# Side-chain swaps in a minibinder against FliW

The target was the flagellar assembly factor FliW from Myxococcota.

Target sequence: MTMPLGIPGFVQAQEFFLLDHRPGSMFRWLQCVNLPELAFVVVDPLTAIPDYPVDLVRRSVNFLDLDPDEDMIVLAICTVPPAPEPPTLNLLAPIGIGLTSRRGAQVVLHETGFGPREEFLPPRP

Starting binder: SAKKRRENRKALTELDLYILALMQKAFNGEIDKEVAEEYIKQAEDLLEKAENAEDEEEKEDLIAEVKEAIEAIKKLQQ

Modelled complex:
């Protein structure tokens, strides 16, 4: 798949593979083609937030000129920081990818209240 | 119970995520690849056993091991 604008901080990283981790896993890799060391763990944000505004992501990537009938997937980058900090999802800046065209972009969802380091799998009381 | 099943699923998901994080660090040279592969192999075997366990007592024992594996991987990454 192609990301014509790259990812913020990696503007030259424009071609990626979406790779499964293991059967049944919710996690996948977004692997840069030209920079083997650059890969992100990604998850469907609807897994964590059933009301995640995927329609807003679709509108935010309209500049990609996706086909009107084309399905889109939405991904959030998942990060595991050094202990003791918990794993997080970037729900502020999801990635939208057209499944037929294979074009995608990471976009910022202004004014949604989601942050770039939303805790994933929080501890229970 | 439903609460227990959710907690077990959360633990399995968390171990799966830490396996991915460890793979990434090993690929980037932040952790020794041979050490990481040893932990990853053991954790993947444990995930498979815990996911496939049908006996509830066996599953609880395996979930306890899953939680221990999570902590071991966290310590390795410090």
């Amino acid at each position: 798949m192609t990301m014509p604008l790259g990812i913020p901080g990696f503007v030259q990283a424009q071609e990626f593979f979406l790779l499964d981790h293991r059967p049944g896993s919710m996690f996948r890799w977004l692997q840069c083609v030209n920079l083997p060391e650059l890969a992100f763990v990604v998850v469907d944000p609807l897994t964590a937030i059933p009301d995640y505004p995927v329609d807003l992501v679709r509108r935010s990537v309209n500049f990609l000129d996706l086909d009107p009938d084309e399905d889109m997937i939405v991904l959030a980058i998942c990060t595991v920081p050094p202990a003791p900090e918990p794993p997080t999802l970037n729900l502020l800046a999801p990635i939208g990818i057209g499944l037929t065209s294979r074009r995608g972009a990471q976009v910022v969802l202004h004014e949604t209240g989601f942050g770039p380091r939303e805790e994933f799998l929080p501890p229970r009381p | 119970s439903a609460k227990k099943r959710r907690e077990n699923r959360k633990a399995l998901t968390e171990l799966d995520l830490y396996i991915l994080a460890l793979m990434q660090k090993a690929f980037n040279g932040e952790i020794d690849k041979e050490v990481a592969e040893e932990y990853i192999k053991q954790a993947e075997d444990l995930l498979e056993k815990a996911e496939n366990a049908e006996d509830e007592e066996e599953k609880e024992d395996l979930i306890a091991e899953v939680k221990e594996a999570i902590e071991a991987i966290k310590k390795l990454q410090q």

All structures and outcomes here were computed, and none was measured by experiment.

## Round 1

The first swap was glutamine 24 to leucine, in the binder's first helix. The glutamine lay against target Trp29 and hydrogen-bonded to the backbone of target Ala39. After the swap, predicted affinity was lower, so the starting design remained the parent sequence. Leucine kept the Trp29 contact but could not make the hydrogen bond, and in this pose it apparently gained too little in return.

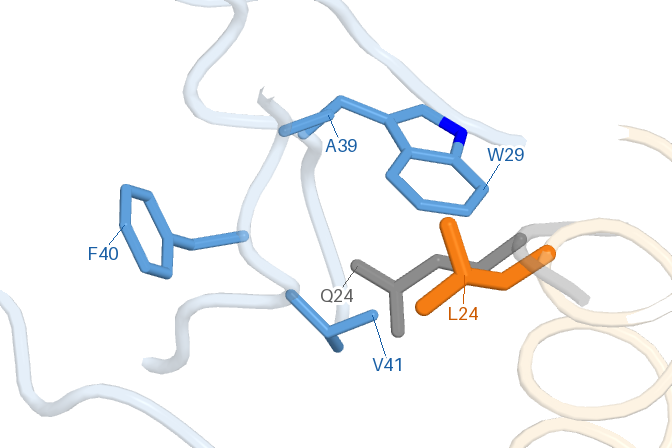
Glutamine 24 to leucine near target Trp29, Ala39, Phe40 and Val41, with the old side chain gray, the new one orange and target residues blue. Each close-up shows one of several predicted models, with close polar atoms joined by dashes; the description keeps to bonds found in a majority of the models.

## Round 2

This round changed glutamate 14 and leucine 17 both to aspartate. Binder Glu14 touched target Leu121, while Leu17 sat among target Phe27, Cys78, Val80, Pro87 and Phe120. Modelled binding seemed far weaker than for the parent sequence. No reliable pose emerged. Burying a carboxylate in that hydrophobic patch was the likelier problem, though neither swap was tested alone.

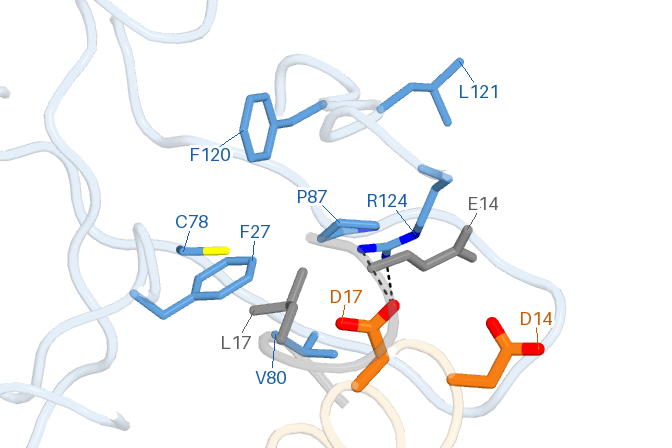
Leucine 17 and glutamate 14 to aspartate, with target Phe27, Cys78, Val80, Pro87, Phe120 and Leu121.

## Round 3

Binder tyrosine 18, which rested on target Val80 and Pro87, went to phenylalanine. Computationally, this variant bound much less favorably than the parent sequence. It could not be placed with confidence. Only a hydroxyl had been removed, and the tyrosine's contacts did not explain so large an effect.

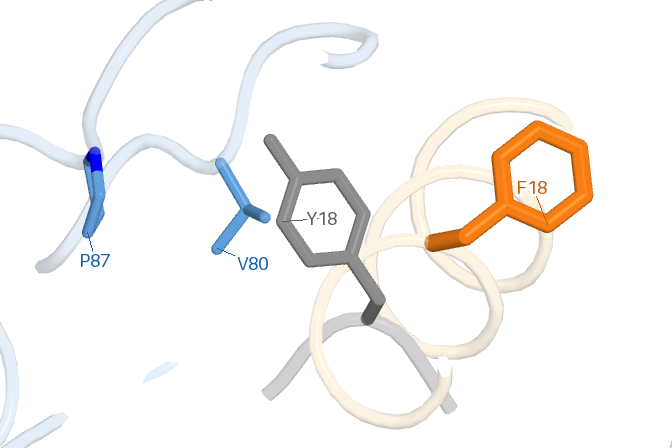
Tyrosine 18 to phenylalanine beside target Val80 and Pro87.

## Round 4

Two swaps came together, lysine 10 to glutamate and methionine 23 to lysine. On the target, the lysine had touched Leu121 and hydrogen-bonded to the Pro122 backbone, and the methionine had lain against His21 and Trp29. The pair was expected to improve binding, and this variant became the parent sequence.

The pose shifted. Binder Glu10 rested on target Pro122, and Lys23 hydrogen-bonded to both the side chain and backbone of target His21. Binder Asp16 and Ile19 also gained contacts with that histidine, while Thr13 left target Met26 and Phe27. A firmer hold on His21 may have helped, but the credit could not be divided between the swaps.

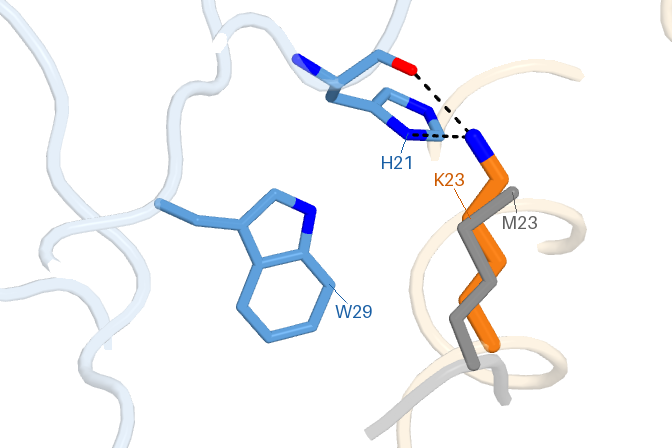
Methionine 23 to lysine beside target His21 and Trp29.

## Round 5

Binder glutamine 24, now lying against target Trp29 and Val41, went to arginine. With arginine in the sequence, predicted affinity was much lower. The new side chain kept Trp29 and reached the backbone of target Glu37, but gave up Val41. A long, charged residue probably suited this largely nonpolar surface poorly.

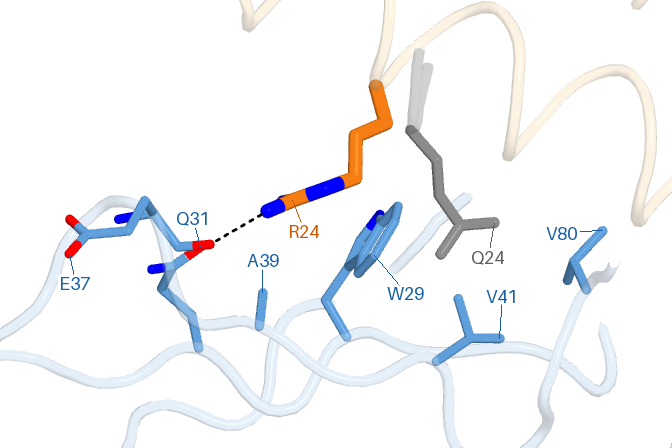
Glutamine 24 to arginine, with target Trp29, Gln31, Glu37, Ala39, Val41 and Val80.

## Round 6

Glutamine 24 to leucine was tried again, replacing a residue that touched target Trp29 and Val41 in the current parent sequence. After this swap, computed affinity was higher, and the leucine was carried forward. It nestled against target Trp29, Ala39 and Phe40, while binder Leu17 gained target Cys78.

The same swap had fared worse in round 1. In the shifted pose, the glutamine no longer had a hydrogen bond to target Ala39 to lose, and leucine found more surface to cover, which plausibly explained the reversal.

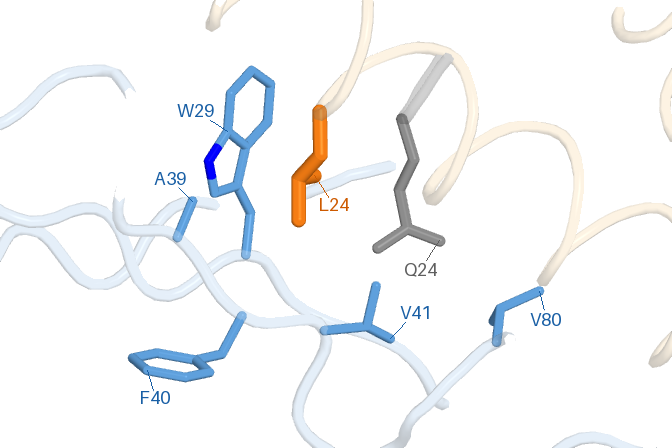
Glutamine 24 to leucine, with target Trp29, Ala39, Phe40, Val41 and Val80.

## Round 7

The binder's phenylalanine 27, which touched target Trp29, Gln31 and Pro36, went to lysine. Predicted binding seemed much weaker than for the parent sequence. Lysine hydrogen-bonded to target Gln31 and the Pro36 backbone, but binder Thr13, Glu14 and Leu17 each lost a contact. Polar bonds from a flexible side chain were apparently a poor substitute for the ring.

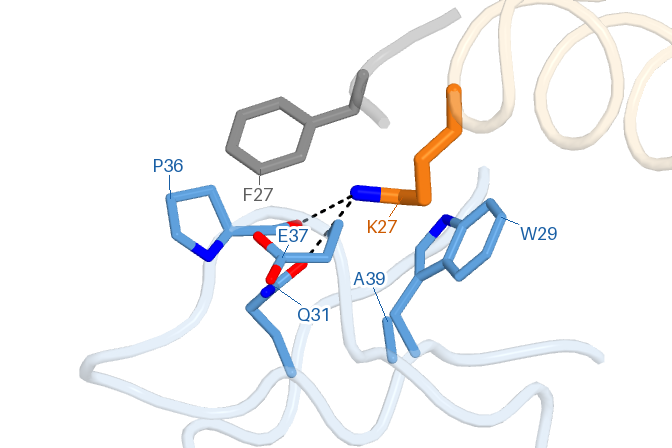
Binder phenylalanine 27 to lysine, with target Trp29, Gln31, Pro36, Glu37 and Ala39.

## Round 8

Binder leucine 24, seated against target Trp29, Ala39 and Phe40, went to serine. In the model, this binder compared very unfavorably with the parent sequence. Serine reached only Trp29, and binder Tyr18, Ile19 and Leu20 also lost contacts. It was probably too small and polar to fill the site.

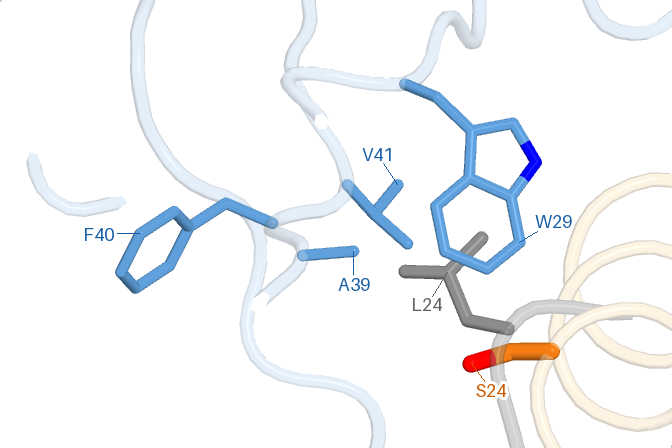
Leucine 24 to serine, with target Trp29, Ala39, Phe40 and Val41.

## Round 9

This round combined leucine 20 to glutamate with leucine 47 to tryptophan. Binder Leu20 was surrounded by target His21, Phe27, Arg28, Trp29 and Val41, while Leu47, on the second helix, touched target Arg22. The pair was expected to weaken binding greatly. The model found no dependable arrangement of the complex. A buried charge at position 20 was a plausible cause, but the bulky tryptophan may have contributed.

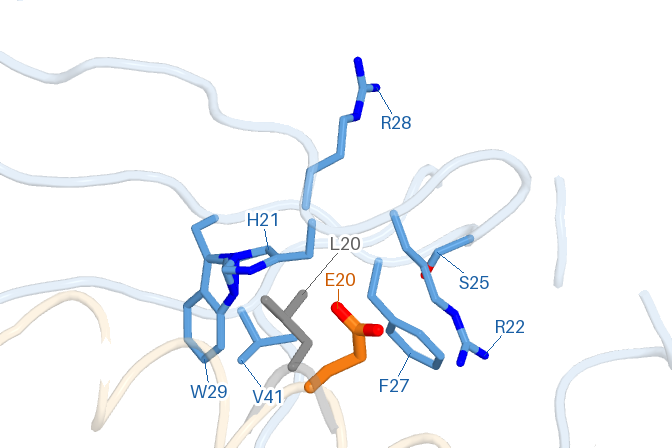
Leucine 20 to glutamate, with target His21, Arg22, Ser25, Phe27, Arg28, Trp29 and Val41.

## Round 10

Next came leucine 20 to alanine, at the same position amid target His21, Phe27, Arg28, Trp29 and Val41. Once alanine was in place, predicted affinity was higher, and this became the parent sequence. Alanine still touched His21 and Val41, and its backbone now hydrogen-bonded to Trp29. Binder Thr13 picked up target Met26 and Phe120 while losing Leu121. The smaller side chain may have let the helix settle closer to the target.

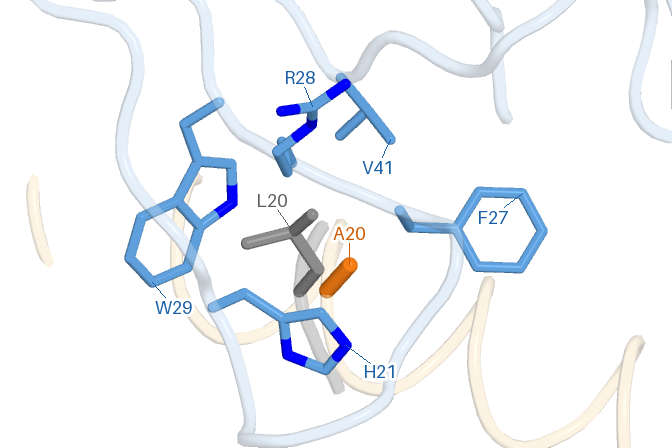
Leucine 20 to alanine, with target His21, Phe27, Arg28, Trp29 and Val41.

## Round 11

The swaps were leucine 47 to alanine and glutamate 51 to lysine. Both old residues met target Arg22, the leucine by packing and the glutamate through a salt bridge. After these swaps, modelled affinity was lower. Neither new residue held a stable contact. Binder Glu44 took up a salt bridge with Arg22, but Asp16 lost its own. Less packing and a reversed charge could each have loosened the grip on the arginine.

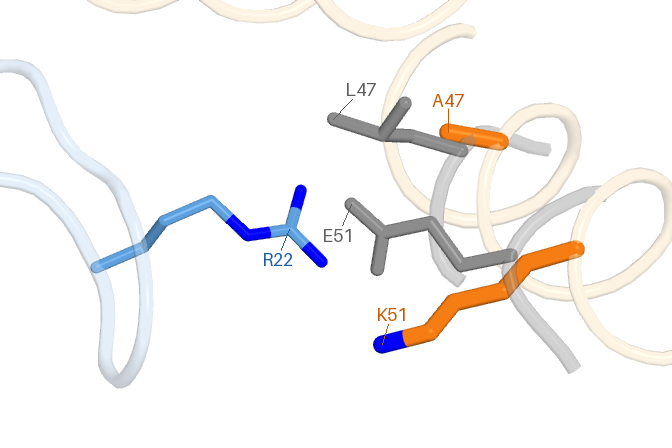
Leucine 47 to alanine and glutamate 51 to lysine beside target Arg22.

## Round 12

This round paired arginine 6 to glutamate with glutamate 10 to lysine. Binder Arg6 sat near the like charge of target Arg124, while Glu10 by now formed a salt bridge with that arginine and touched target Leu121. Computed binding seemed weaker than for the parent sequence. Neither replacement engaged the target consistently. Any relief of repulsion at position 6 apparently failed to offset the lost salt bridge, though the two effects were not separated.

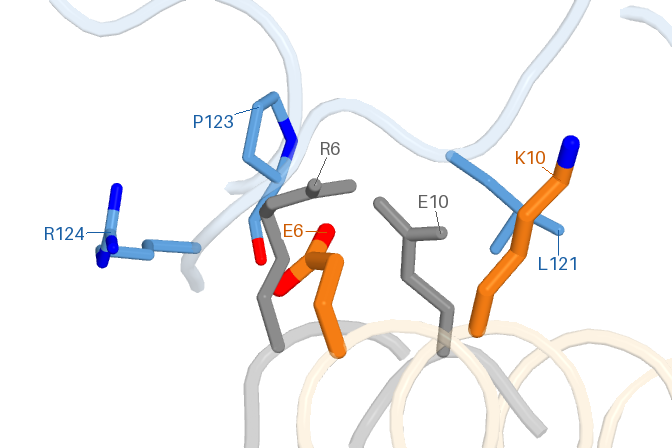
Glutamate 10 to lysine and arginine 6 to glutamate, with target Leu121, Pro123 and Arg124.

## Round 13

Glutamate 51 and glutamine 78 both went to tyrosine. The binder's glutamate formed a salt bridge with target Arg22, and its terminal glutamine only grazed target Ala83. Computationally, the variant bound far less favorably than the parent sequence. Binder Tyr51 lay against Arg22, but Leu47 lost touch with it, and Tyr78 found no lasting partner. The missing charge pair was the likelier cause, although the second swap could not be excluded.

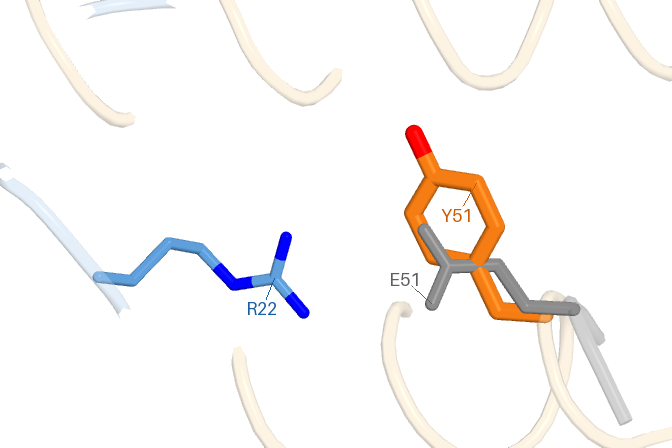
Glutamate 51 to tyrosine beside target Arg22.

## Round 14

Binder alanine 20 went to serine. The alanine touched target His21 and Val41, with a backbone hydrogen bond to target Trp29. The swap was expected to weaken binding sharply. Serine added a second hydrogen bond to Trp29 but lost Val41, and binder Ile19 came away from His21. The extra bond probably did not repay the cost of burying a hydroxyl.

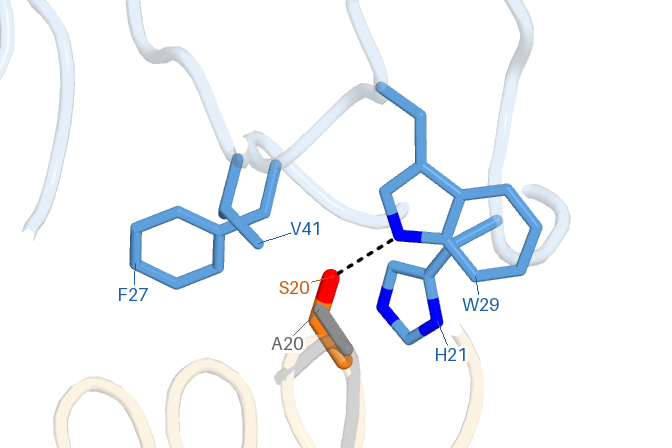
Alanine 20 to serine, with target His21, Phe27, Trp29 and Val41.

## Round 15

Aspartate 16 to leucine came with leucine 24 to phenylalanine. On the target, the aspartate hydrogen-bonded to His21 and Ser25, formed a salt bridge with Arg22 and touched Phe27; the leucine lay against Trp29, Ala39 and Phe40. With both swaps in, predicted affinity was far lower. No convincing pose was found. Leucine could not reproduce the aspartate's polar bonds, and the ring may have crowded position 24.

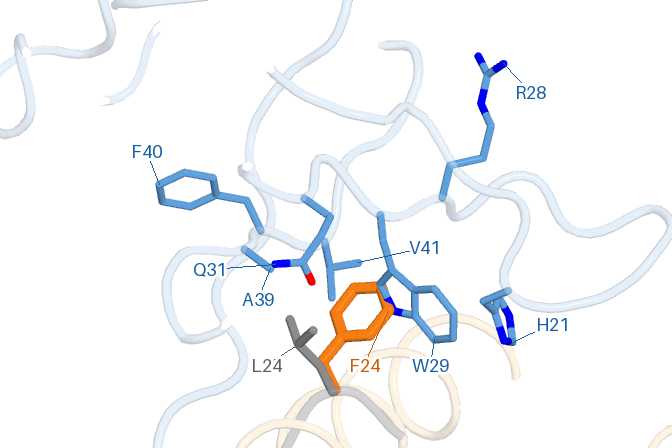
Leucine 24 to phenylalanine, laid onto the parent sequence's pose, with target His21, Arg28, Trp29, Gln31, Ala39, Phe40 and Val41.

## Round 16

Here aspartate 16 to histidine accompanied leucine 24 to phenylalanine, altering the same links to target His21, Arg22 and Ser25 and the same packing around target Trp29. After the swaps, computed affinity was much lower. The binder's placement was again uncertain. Histidine could form hydrogen bonds but offered no negative charge to Arg22. Since phenylalanine was present in both rounds, neither position could be blamed alone.

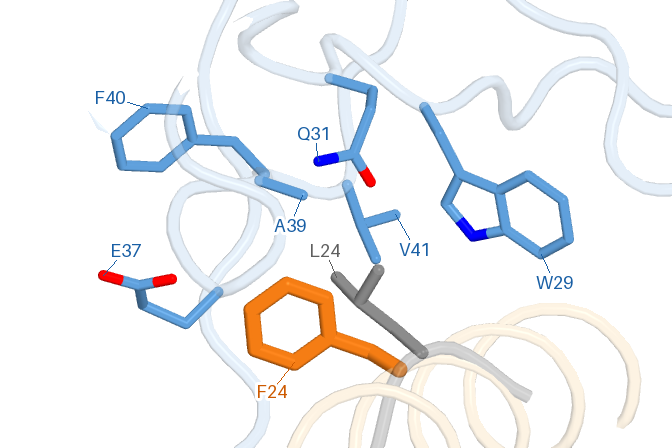
Leucine 24 to phenylalanine, laid onto the parent sequence's pose, with target Trp29, Gln31, Glu37, Ala39, Phe40 and Val41.

## Round 17

The only swap was aspartate 16 to serine, at the residue linking target His21, Arg22 and Ser25 and touching target Phe27. Modelled binding seemed far weaker than for the parent sequence. Serine kept only the Phe27 contact, and binder Tyr18, Ile19 and Ala20 each lost one. This isolated swap suggested that the carboxylate anchored the helix to that target loop.

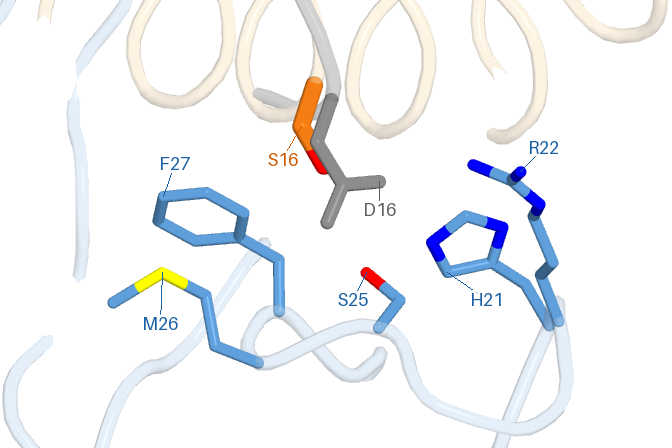
Aspartate 16 to serine, with target His21, Arg22, Ser25, Met26 and Phe27.

## Round 18

Binder leucine 24, against target Trp29, Ala39 and Phe40, went to tyrosine. By prediction, this binder compared very poorly with the parent sequence. Tyrosine hydrogen-bonded to the target backbone at Glu37, Leu38 and Ala39, but left Trp29 and Phe40, and binder Ala20 lost target Val41. A snug aliphatic fit appeared to matter more than additional hydrogen bonds.

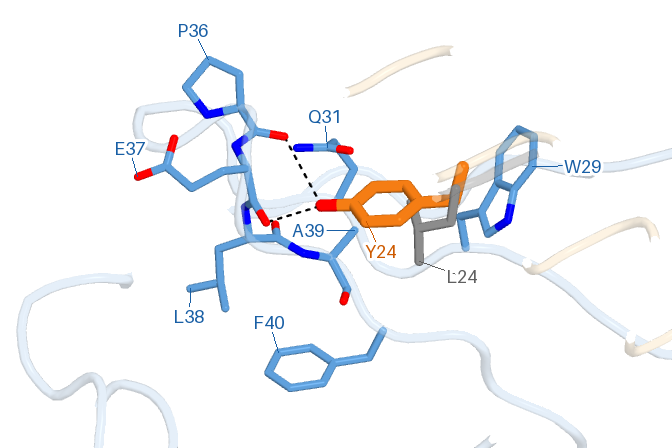
Leucine 24 to tyrosine, with target Trp29, Gln31, Pro36, Glu37, Leu38, Ala39 and Phe40.

## Round 19

Binder glutamate 51, the salt-bridge partner of target Arg22, went to histidine. This was expected to weaken binding substantially. Histidine made no persistent contact, and binder Leu47 slipped off Arg22. Binder Glu48 formed a replacement salt bridge, apparently without compensating. With rounds 11 and 13, this pointed to a preference for an acid at position 51 itself.

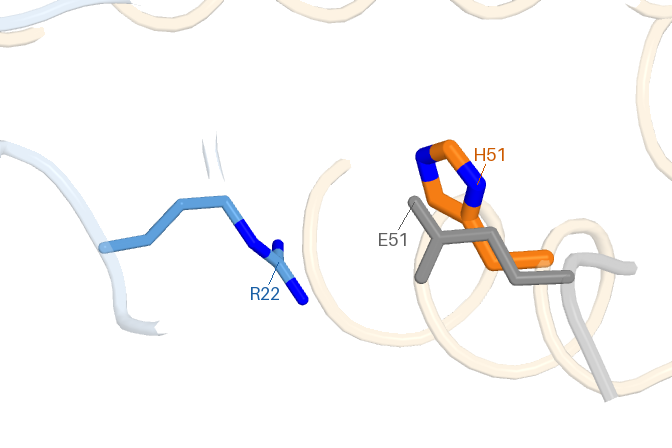
Glutamate 51 to histidine beside target Arg22.

## The final design and what FliW favored

The best design was that of round 10, carrying lysine 10 to glutamate, leucine 20 to alanine, methionine 23 to lysine and glutamine 24 to leucine. It was predicted to bind far better than the starting design, with a confidently modelled interface.

Final binder: SAKKRRENREALTELDLYIAALKLKAFNGEIDKEVAEEYIKQAEDLLEKAENAEDEEEKEDLIAEVKEAIEAIKKLQQ

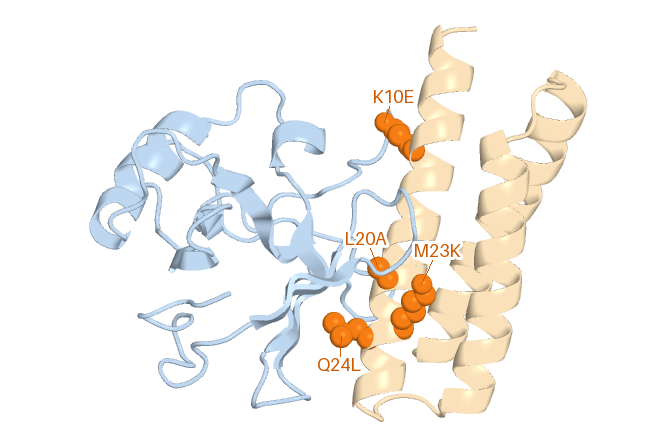
The final complex, with the target pale blue, the binder pale orange and side chains that differ from the start as orange spheres.

The predictions favored a first helix with closely fitted nonpolar side chains. Binder Leu17 covered the patch around target Phe27, Val80 and Phe120, with Tyr18 alongside on target Val80 and Pro87. Position 20 did best with a small, nonpolar alanine, position 24 with leucine against target Trp29 once the pose had shifted, and position 27 with its phenylalanine near target Pro36.

Around this core, the models favored acids facing the target's arginines: binder Asp16 and Glu51 at Arg22, supported by binder Leu47, and binder Glu10 at Arg124. Binder Lys23 supplied hydrogen bonds to target His21. The evidence for positions 10, 17, 23 and 47 came only from paired swaps.

The predictions argued against removing those acids, replacing Tyr18 with phenylalanine, putting charged or polar side chains into the nonpolar core, or placing an aromatic ring at position 24. New hydrogen bonds at positions 20, 24 and 27 did not help when they came at the expense of packing.